# Mutating an antibody Fv against UreE

The target is urease accessory protein UreE from Oscillatoriales, possibly a single domain of it.

Target sequence: MLVFTQKLAPDLDRIPDWTIALTAEQRTKTRQHIDIPGADRMTLCLDRGVNISEGDRLISETGDKVVAIVAQPEPVITVTAQTNLDLIRAAYHLGNRHVPLEITSQYLRLEPDGVLADLLIKLGCHVTQEIAPFYPDRGAYHGHDH

Starting Fv: VH: EVQLQQSGPELVQPGASVKISCKTSGYTITDRYIHWVKQSHGKSLEWIGGIDPEDDKTSYKQSFKDKATLTVDKSSSTAYMELNSLTSEDSAVYYCATGQFKYWGQGTLVTVSA VL: DILLTQSPAILSVSPGERVSFSCRASQSVEFYLHWFQQRINGSPRLLIEYILYPASGIPSRFSGSGSGTDFTLTINSVESEDIADYYCQQTGSTIITFGSGTKLEIK

Backbone model:
Amino acid sequence: MLVFTQKLAPDLDRIPDWTIALTAEQRTKTRQHIDIPGADRMTLCLDRGVNISEGDRLISETGDKVVAIVAQPEPVITVTAQTNLDLIRAAYHLGNRHVPLEITSQYLRLEPDGVLADLLIKLGCHVTQEIAPFYPDRGAYHGHDH
Amino acid sequence: EVQLQQSGPELVQPGASVKISCKTSGYTITDRYIHWVKQSHGKSLEWIGGIDPEDDKTSYKQSFKDKATLTVDKSSSTAYMELNSLTSEDSAVYYCATGQFKYWGQGTLVTVSA
Amino acid sequence: DILLTQSPAILSVSPGERVSFSCRASQSVEFYLHWFQQRINGSPRLLIEYILYPASGIPSRFSGSGSGTDFTLTINSVESEDIADYYCQQTGSTIITFGSGTKLEIK
């Protein structure tokens, strides 16, 4: 069993020993067991308050093994608009509703929600349900997750 | 660097057995699951099974369960696959692979004479 | 066992063209879908993991897409070194399976 205990500074020169996919929710967990069907078994055991971001690499407690983390594709709603202003307005209304959002200059993403999809359409946005990587913003108050 | 070195070509008679070796280097053999893959003439890849070298637990595709036996010798860092009761349908190239299929052996040709 | 069907069996394109390889699963494999390249006389080479992610050292012209049961490998602009057989693979169950393969030819 392999145990990974620390994040590494970015080092794209090293080929990771393993690559694993985690959902946005899984990337908030500091302790978890990972079973890959027909493959290696791993344990993540990170310090409290450590969060995993896309492209992060973790090092084993022995210091000699590296695992790379990618975002597991998961159900999302992707939101686009004809104008940046419409997209900004959409982000404002979703933020007022405390909706966890991935925010980019080109699109928003959120967990599937039929009521919010209807709201977004009324705001003039184009809404697509799809399976994609999800990176919700942490927000100003996010640093106290468990 | 991770390397998998397989044993050389085998020419065998129908009904015989063959044992293919896969010597690992550049990592500790117990750290990674080892897979075996068959490729028949005509280019199909077929997973045979795999073994966890830490506890010797195996998984097999059903069609290979009575055909193939997977083992590991930790002291020599070598994985083995034994194929029994060979027929012409067993003539193929056989690969070992590890590291989530990131690393592959060079393949071992098995030819079962008609 | 989960059957992976690749189509077409042979793709023939000119250098610089965009080409897409199709892989269909007999049941959902979620995101456990991977792509391999095999050049003549070579071992298989991992191209794409988990539908989307190129393996280390894979040129940016290779990309993957799809979900559930329908998956696509795309080469944005084919080069002569891309002449090879291409296989999809699922690892979503304890019994791993590979697709039937698609041969890429350059006109």

The site includes the target's strand from Trp18 to Ala21 and its neighbors Val70 and Ala71, bordered by loops carrying Asp17, Pro37, Pro73 and Pro133. In the starting model, VH makes salt bridges to Asp17 and Lys65, both chains hydrogen-bond to the backbone of Thr19, and VL lies against the prolines.

Binder residues are marked VH or VL and numbered sequentially along each chain; unmarked residues belong to the target. Each mutant is built on and compared with the template, the best design so far. All structures and effects come from computational prediction, and none has been confirmed by experiment.

## 1. VH Tyr33Arg, VH Glu54Asp, VL Tyr53His and VL Gly92Tyr

Predicted affinity is higher, and this mutant becomes the template. In CDR-L2, VL His53 does what the tyrosine did, packing against Val70 and Ala71 and hydrogen-bonding to the Ala71 backbone. VL Tyr92 only grazes Pro37, as the glycine did, while nearby VL Ile51 gains contact with Pro73.

The VH changes look unfavorable. VH Arg33 merely brushes Gly38, whereas the tyrosine rested on Gly38 and Ala39 and made a backbone hydrogen bond to Asp40. VH Asp54 loses a hydrogen bond to Met1 and, along with VH Asp52, sits near the like-charged Asp40. VH Arg32 also leaves Trp18. The contacts do not explain the gain, and all four mutations carry forward together.

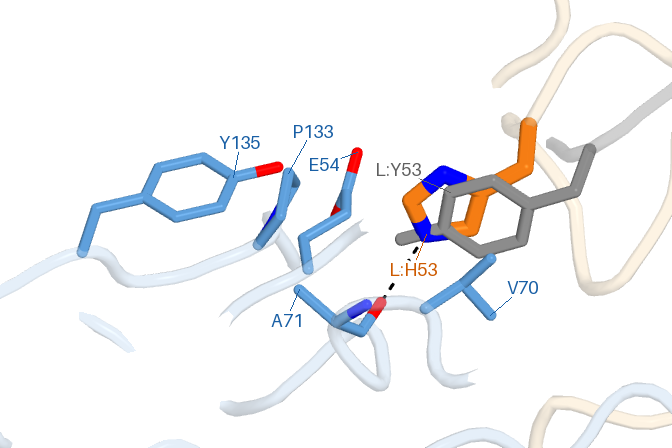
VL Tyr53His beside the target's Glu54, Val70 and Ala71, with the old side chain gray, the new one orange and target residues blue. Each close-up shows one of several predicted models, with close polar atoms joined by dashes; some don't hold up in repeat predictions, and the text doesn't count them.

## 2. VL Phe31Met and VL Tyr32Trp

This pair gives much lower predicted affinity, with no reliable model of the complex. In the template these CDR-L1 rings lie side by side, VL Phe31 on Ala21, Gln72 and Pro73, and VL Tyr32 on Pro37. Flat aromatic faces pack well against proline. Flexible methionine may cover Pro73 poorly, or tryptophan may be too bulky; this mutant cannot distinguish the two.

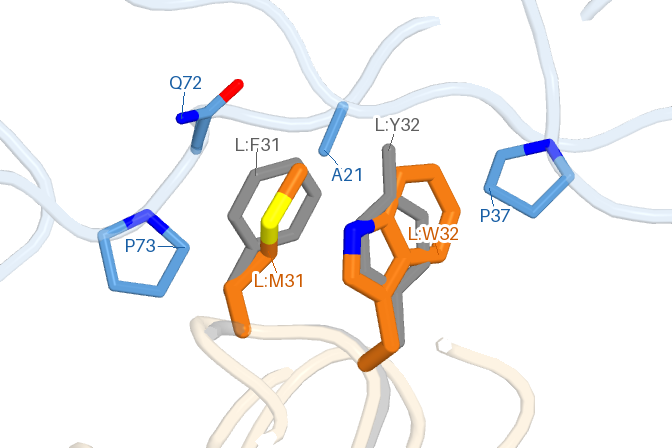
VL Phe31Met and VL Tyr32Trp with the target's Ala21, Pro37, Gln72 and Pro73.

## 3. VH Tyr27Leu, VH Lys102Gln, VH Tyr103Asn and VL Tyr50Met

Predicted affinity falls far below the template's, and the Fv finds no dependable placement. The mutations remove both VH tyrosines that touch Ile15 and replace VH Lys102, which hydrogen-bonds to Thr19. They also remove VL Tyr50, which lies along Thr19, Ile20 and Ala21 and bonds to the Thr19 backbone. Any of these losses could contribute.

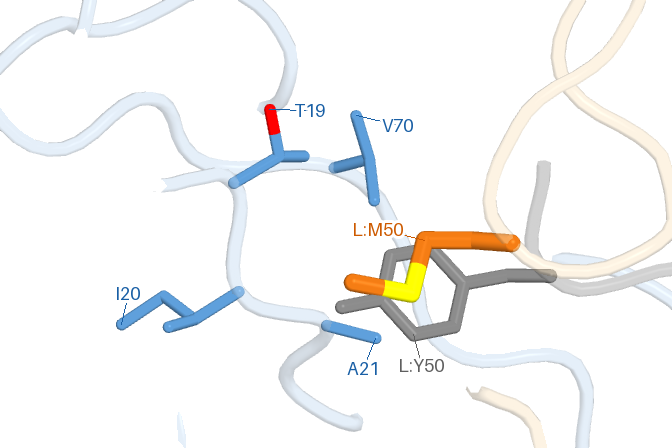
VL Tyr50Met along the target's Thr19, Ile20 and Ala21.

## 4. VH Tyr27Arg and VL Leu52Asn

Here predicted affinity is much lower. VH Arg27, in CDR-H1, keeps the contact with Ile15 and adds a salt bridge to Asp13 and a hydrogen bond to its backbone. VL Leu52 had spanned Pro73 and Pro133, but asparagine reaches only Pro133. A polar amide suits these nonpolar rings poorly, and the lost packing plausibly outweighs a salt bridge at the edge of the site.

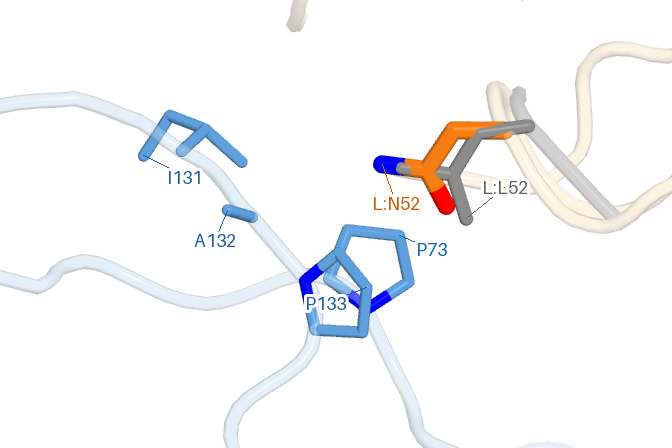
VL Leu52Asn near the target's Pro73 and Pro133.

## 5. VH Gln100His and VL Tyr50Leu

The mutant has much lower predicted affinity and no well-defined binding position. Both original residues hydrogen-bond to the Thr19 backbone, and VH Gln100, in CDR-H3, also leans on Trp18. Histidine places its polar atoms differently from glutamine, and leucine's side chain has none, so the Fv may lose its hold on this strand from both sides.

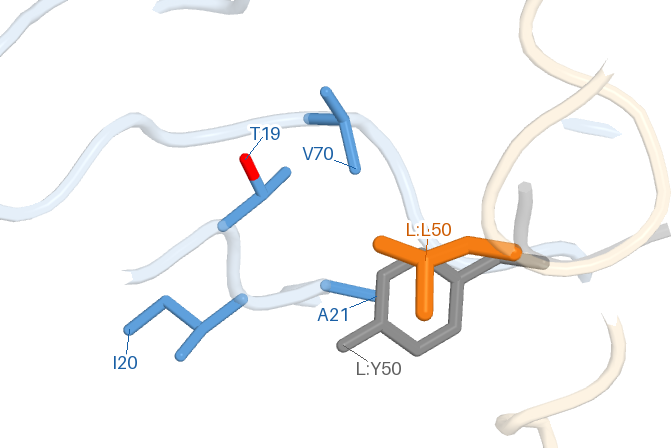
VL Tyr50Leu with the target's Thr19, Ile20, Ala21 and Val70.

## 6. VH Arg33Asp and VH Lys57Glu

Predicted affinity is lower. VH Asp33 skims Gly38 just as the arginine did, and VH position 57, in CDR-H2, has no persistent contact with either side chain. Direct contacts therefore offer no explanation. Two charge reversals may make this part of VH too negative for a surface bearing Asp40.

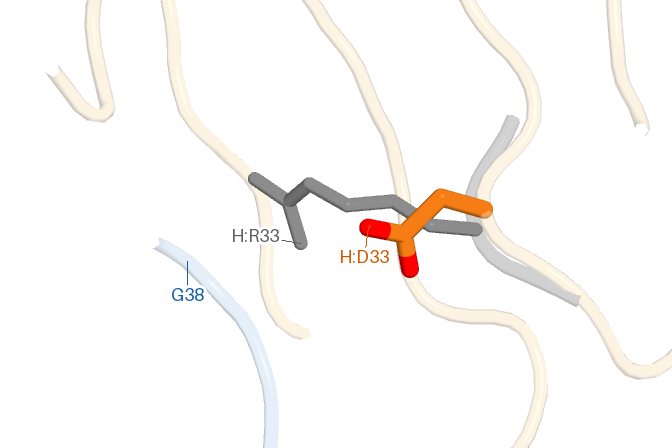
VH Arg33Asp next to the target's Gly38.

## 7. VH Arg33Asp, VL Phe31Asn, VL Ala55Gln and VL Tyr92Gly

With these four, predicted affinity is much lower and the docking is uncertain. In the template, VH Arg33 and VL Tyr92 touch the target only lightly, and VL Ala55 has no stable contact. The clearest loss is the VL Phe31 ring over Ala21, Gln72 and Pro73, which a small polar asparagine is unlikely to replace, although its share is not isolated.

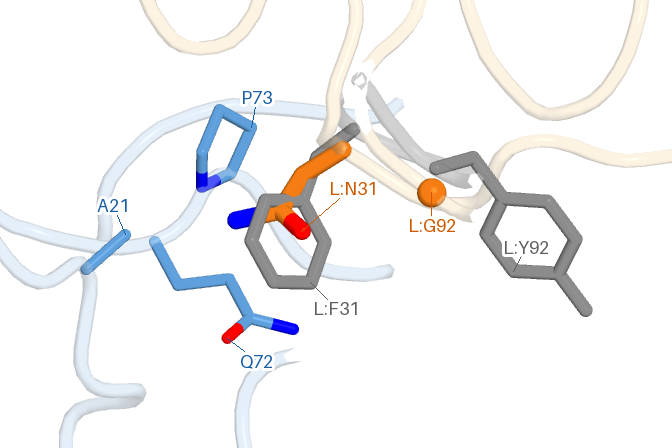
VL Phe31Asn and VL Tyr92Gly, shown with the target's Ala21, Gln72 and Pro73.

## 8. VH Lys57Glu and VL Leu52Ala

Much lower predicted affinity follows, and no convincing complex forms in the model. Alanine is nonpolar but probably too short to span Pro73 and Pro133 as VL Leu52 does. VH Lys57Glu was part of a milder loss in mutant 6, which points toward the VL mutation as the larger problem.

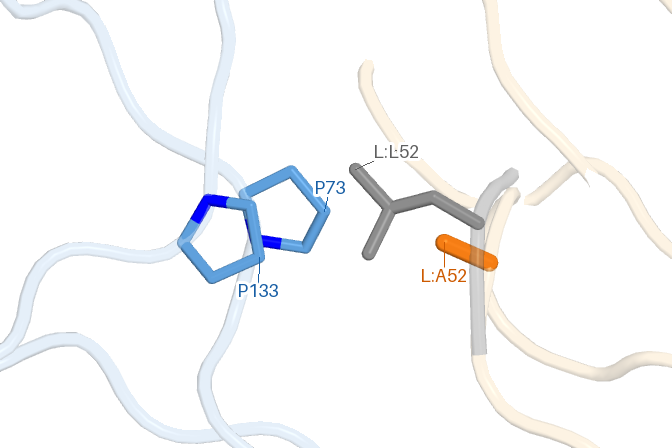
VL Leu52Ala facing the target's Pro73 and Pro133.

## 9. VH Tyr27Ile, VH Arg32Trp, VH Arg33Asn and VL Tyr50Leu

Predicted affinity drops sharply, leaving the Fv's position unresolved. Tryptophan cannot reproduce the salt bridge from VH Arg32 to Asp17. The neighboring CDR-H1 mutations alter residues touching Ile15 and Gly38, and VL again loses its tyrosine on Thr19. Too much changes at once to assign the loss.

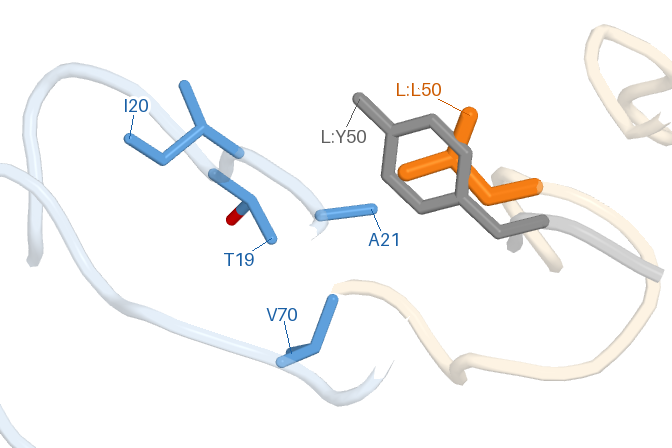
VL Tyr50Leu beside the target strand from Thr19 to Ala21.

## 10. VL Ile51Tyr and VL His53Ile

These CDR-L2 mutations leave predicted affinity much lower, without a trustworthy bound structure. Tyrosine may crowd Pro73, where VL Ile51 fits in the template. At VL position 53, both histidine and the original tyrosine lie on Val70 and Ala71 and bond to the Ala71 backbone. Branched, nonpolar isoleucine may not support that arrangement.

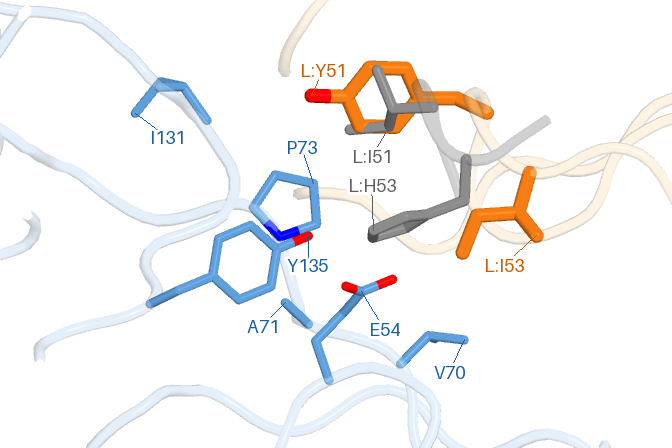
VL His53Ile and VL Ile51Tyr with the target's Val70, Ala71 and Pro73.

## 11. VL Phe31Thr and VL Tyr32Leu

Predicted affinity is far lower, and the model settles on no clear orientation. Both CDR-L1 rings give way to smaller branched side chains, which probably cover less of Pro73 and Pro37. This is the third heavy loss involving VL Phe31, each time in company with other mutations.

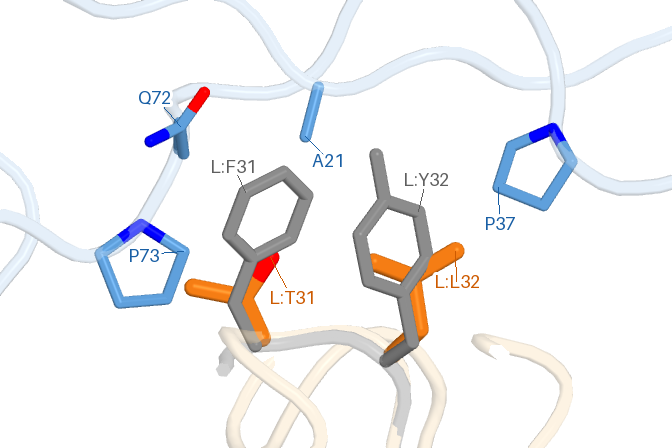
VL Phe31Thr and VL Tyr32Leu, overlaid on the template's pose, with the target's Ala21, Pro37, Gln72 and Pro73.

## 12. VH Arg33Asp and VL Leu52Ala

The result is much lower predicted affinity and no credible docking. Mutants 6, 8 and 12 together test every pairing of three mutations. The two VH charge reversals keep a defined complex when combined, but either one with VL Leu52Ala loses it. The simplest inference is that leucine's packing on Pro73 and Pro133 matters more than either charge.

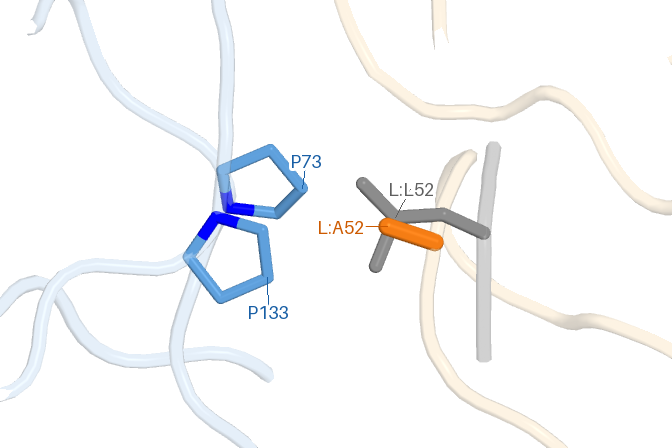
VL Leu52Ala with the target's Pro73 and Pro133.

## 13. VH Arg33Tyr, VL Leu52Met, VL His53Tyr and VL Tyr92Gly

Predicted affinity is lower than the template's. Three of these mutations restore starting residues. VH Tyr33 regains its contacts with Gly38, Ala39 and Asp40, VH Arg32 returns to Trp18, and VH Asp52 is no longer close to Asp40. VL Tyr53 keeps the Val70 and Ala71 contacts, while VL Gly92 loses a faint touch on Pro37.

VL Met52 still reaches both prolines, consistent with a need for a long nonpolar side chain there. The contacts do not account for the decline, though its direction agrees with mutant 1, which it largely reverses.

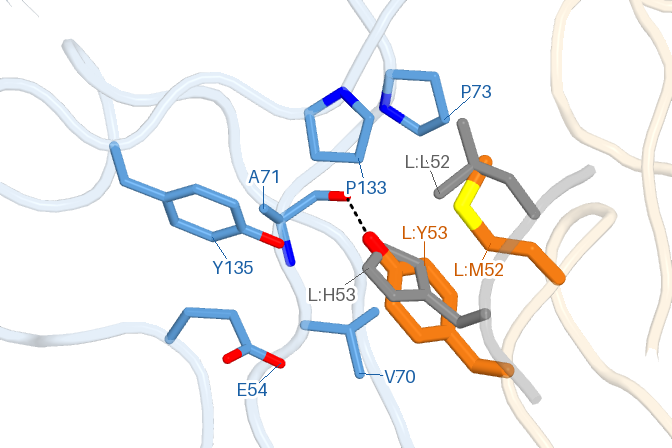
VL His53Tyr and VL Leu52Met with the target's Val70, Ala71, Pro73 and Pro133.

## 14. VH Tyr27Phe and VL Tyr50Leu

For this pair predicted affinity is much lower, and the bound arrangement is unclear. VH Tyr27Phe removes only a hydroxyl and leaves a ring available for Ile15. VL Tyr50Leu is the likelier cause, since it removes both ring and hydroxyl from the residue that covers Thr19 to Ala21. All four mutants lacking VL Tyr50 fare similarly, though none changes it alone.

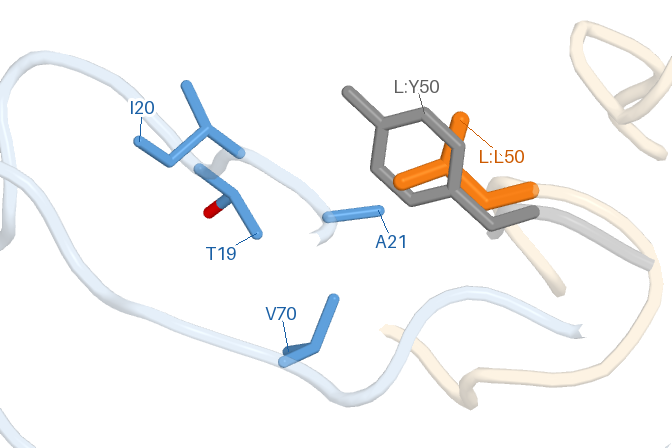
VL Tyr50Leu against the target's Thr19, Ile20, Ala21 and Val70.

## 15. VL Tyr32Ile, VL Ile51Phe, VL Leu52Ala and VL Thr91Val

Predicted affinity is again much lower, with no reliable placement. All four positions face prolines: VL Tyr32 and, marginally, VL Thr91 meet Pro37, VL Ile51 meets Pro73, and VL Leu52 meets Pro73 and Pro133. Every replacement is hydrophobic, so shape and reach appear to matter as well. VL Leu52Ala, already suspect, could account for much of the drop.

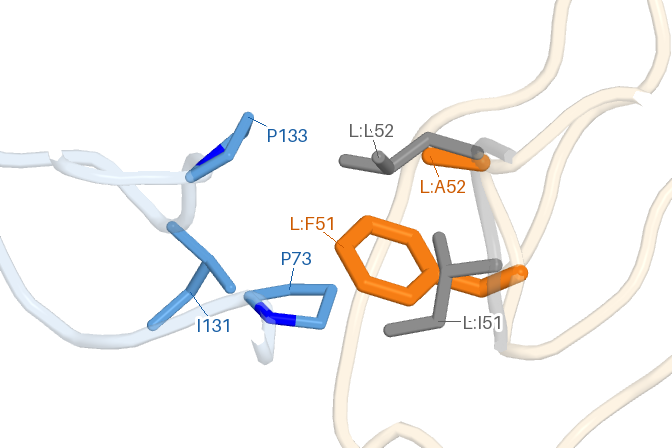
VL Leu52Ala and VL Ile51Phe, overlaid on the template's pose, with the target's Pro73, Ile131 and Pro133.

## 16. VL Tyr32Asp and VL Ile51Thr

This mutant shows much lower predicted affinity and no settled complex. Aspartate puts a short, charged group where a ring rested on Pro37, and threonine offers Pro73 less nonpolar surface than isoleucine. Proline has no hydrogen-bond donor to compensate for burying such groups, which may explain the loss.

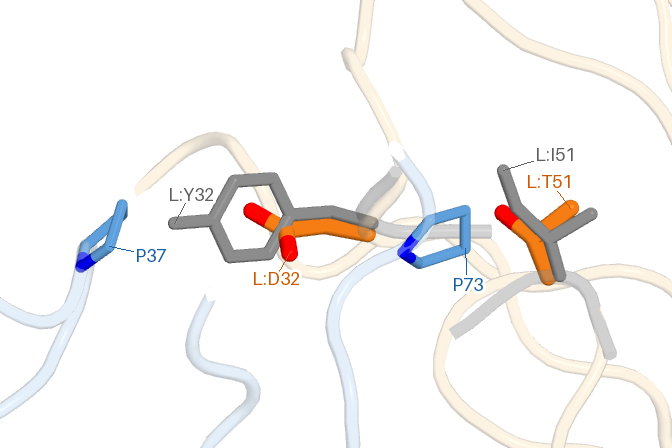
VL Tyr32Asp and VL Ile51Thr with the target's Pro37 and Pro73.

## 17. VH Tyr103Arg and VL Tyr32Trp

Predicted affinity is higher, and both mutations enter the template. VL Trp32 stays on Pro37 and offers it a broader ring. VH Arg103 keeps the contact with Ile15, presumably through its aliphatic stem, and its charge may suit the acidic stretch around Asp17. Next to it, VH Lys102 gains packing on Asp17 and Trp18. VH Asp52 is no longer near Asp40, while VL Phe31 loses contact with Ala21.

Neither mutation can take the credit alone. Because tryptophan is accommodated here, VL Phe31Met becomes the likelier source of the loss in mutant 2.

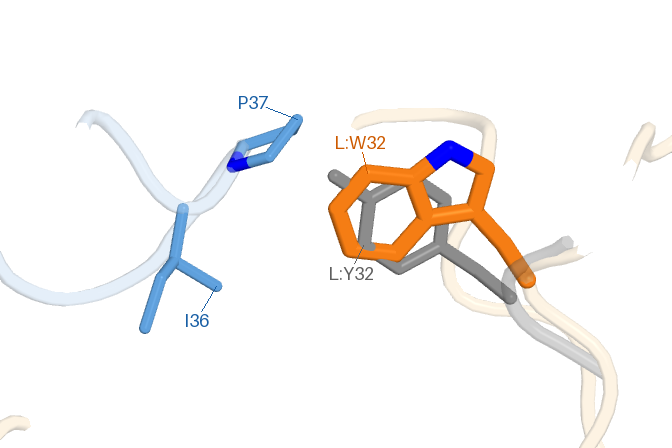
VL Tyr32Trp beside the target's Ile36 and Pro37.

## The best design

Mutant 17 is the best overall, with a confidently modelled interface and much higher predicted affinity than the starting Fv. It carries VH Tyr33Arg, VH Glu54Asp, VH Tyr103Arg, VL Tyr32Trp, VL Tyr53His and VL Gly92Tyr. In this model, VH Arg33 also hydrogen-bonds to the Gly38 backbone, and VL His53 to the target's Glu54.

Final Fv: VH: EVQLQQSGPELVQPGASVKISCKTSGYTITDRRIHWVKQSHGKSLEWIGGIDPDDDKTSYKQSFKDKATLTVDKSSSTAYMELNSLTSEDSAVYYCATGQFKRWGQGTLVTVSA VL: DILLTQSPAILSVSPGERVSFSCRASQSVEFWLHWFQQRINGSPRLLIEYILHPASGIPSRFSGSGSGTDFTLTINSVESEDIADYYCQQTYSTIITFGSGTKLEIK

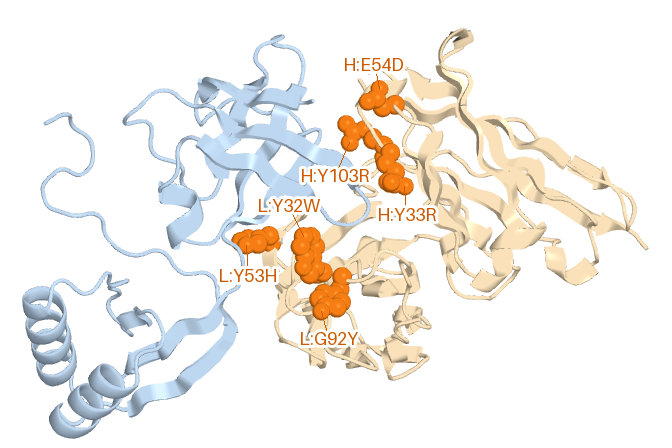
The final complex, with the target pale blue, the Fv pale orange and side chains that differ from the start as orange spheres.

## What the predictions favor

Since every mutant combines changes, preferences at single positions are inferences. The predictions favor a polar grip on Thr19, with VL Tyr50 and VH Gln100 bonding to its backbone and VH Lys102 and framework VL Glu49 adding further hydrogen bonds. Salt bridges from VH Arg32 to Asp17 and from VH Asp31 to Lys65 flank this center.

The prolines appear to want well-fitted nonpolar cover: phenylalanine at VL 31 and isoleucine at VL 51 for Pro73, leucine at VL 52 across Pro73 and Pro133, and tryptophan or tyrosine at VL 32 for Pro37. VL 53 suits a ring capable of hydrogen bonding at Ala71, with histidine in the best design.

The models argue against aliphatic replacements for VL Tyr50, short or polar side chains facing the prolines, bulky rings at VL 51, and extra negative charge at VH 33 and 57. They also discourage giving up proline packing in exchange for a peripheral salt bridge.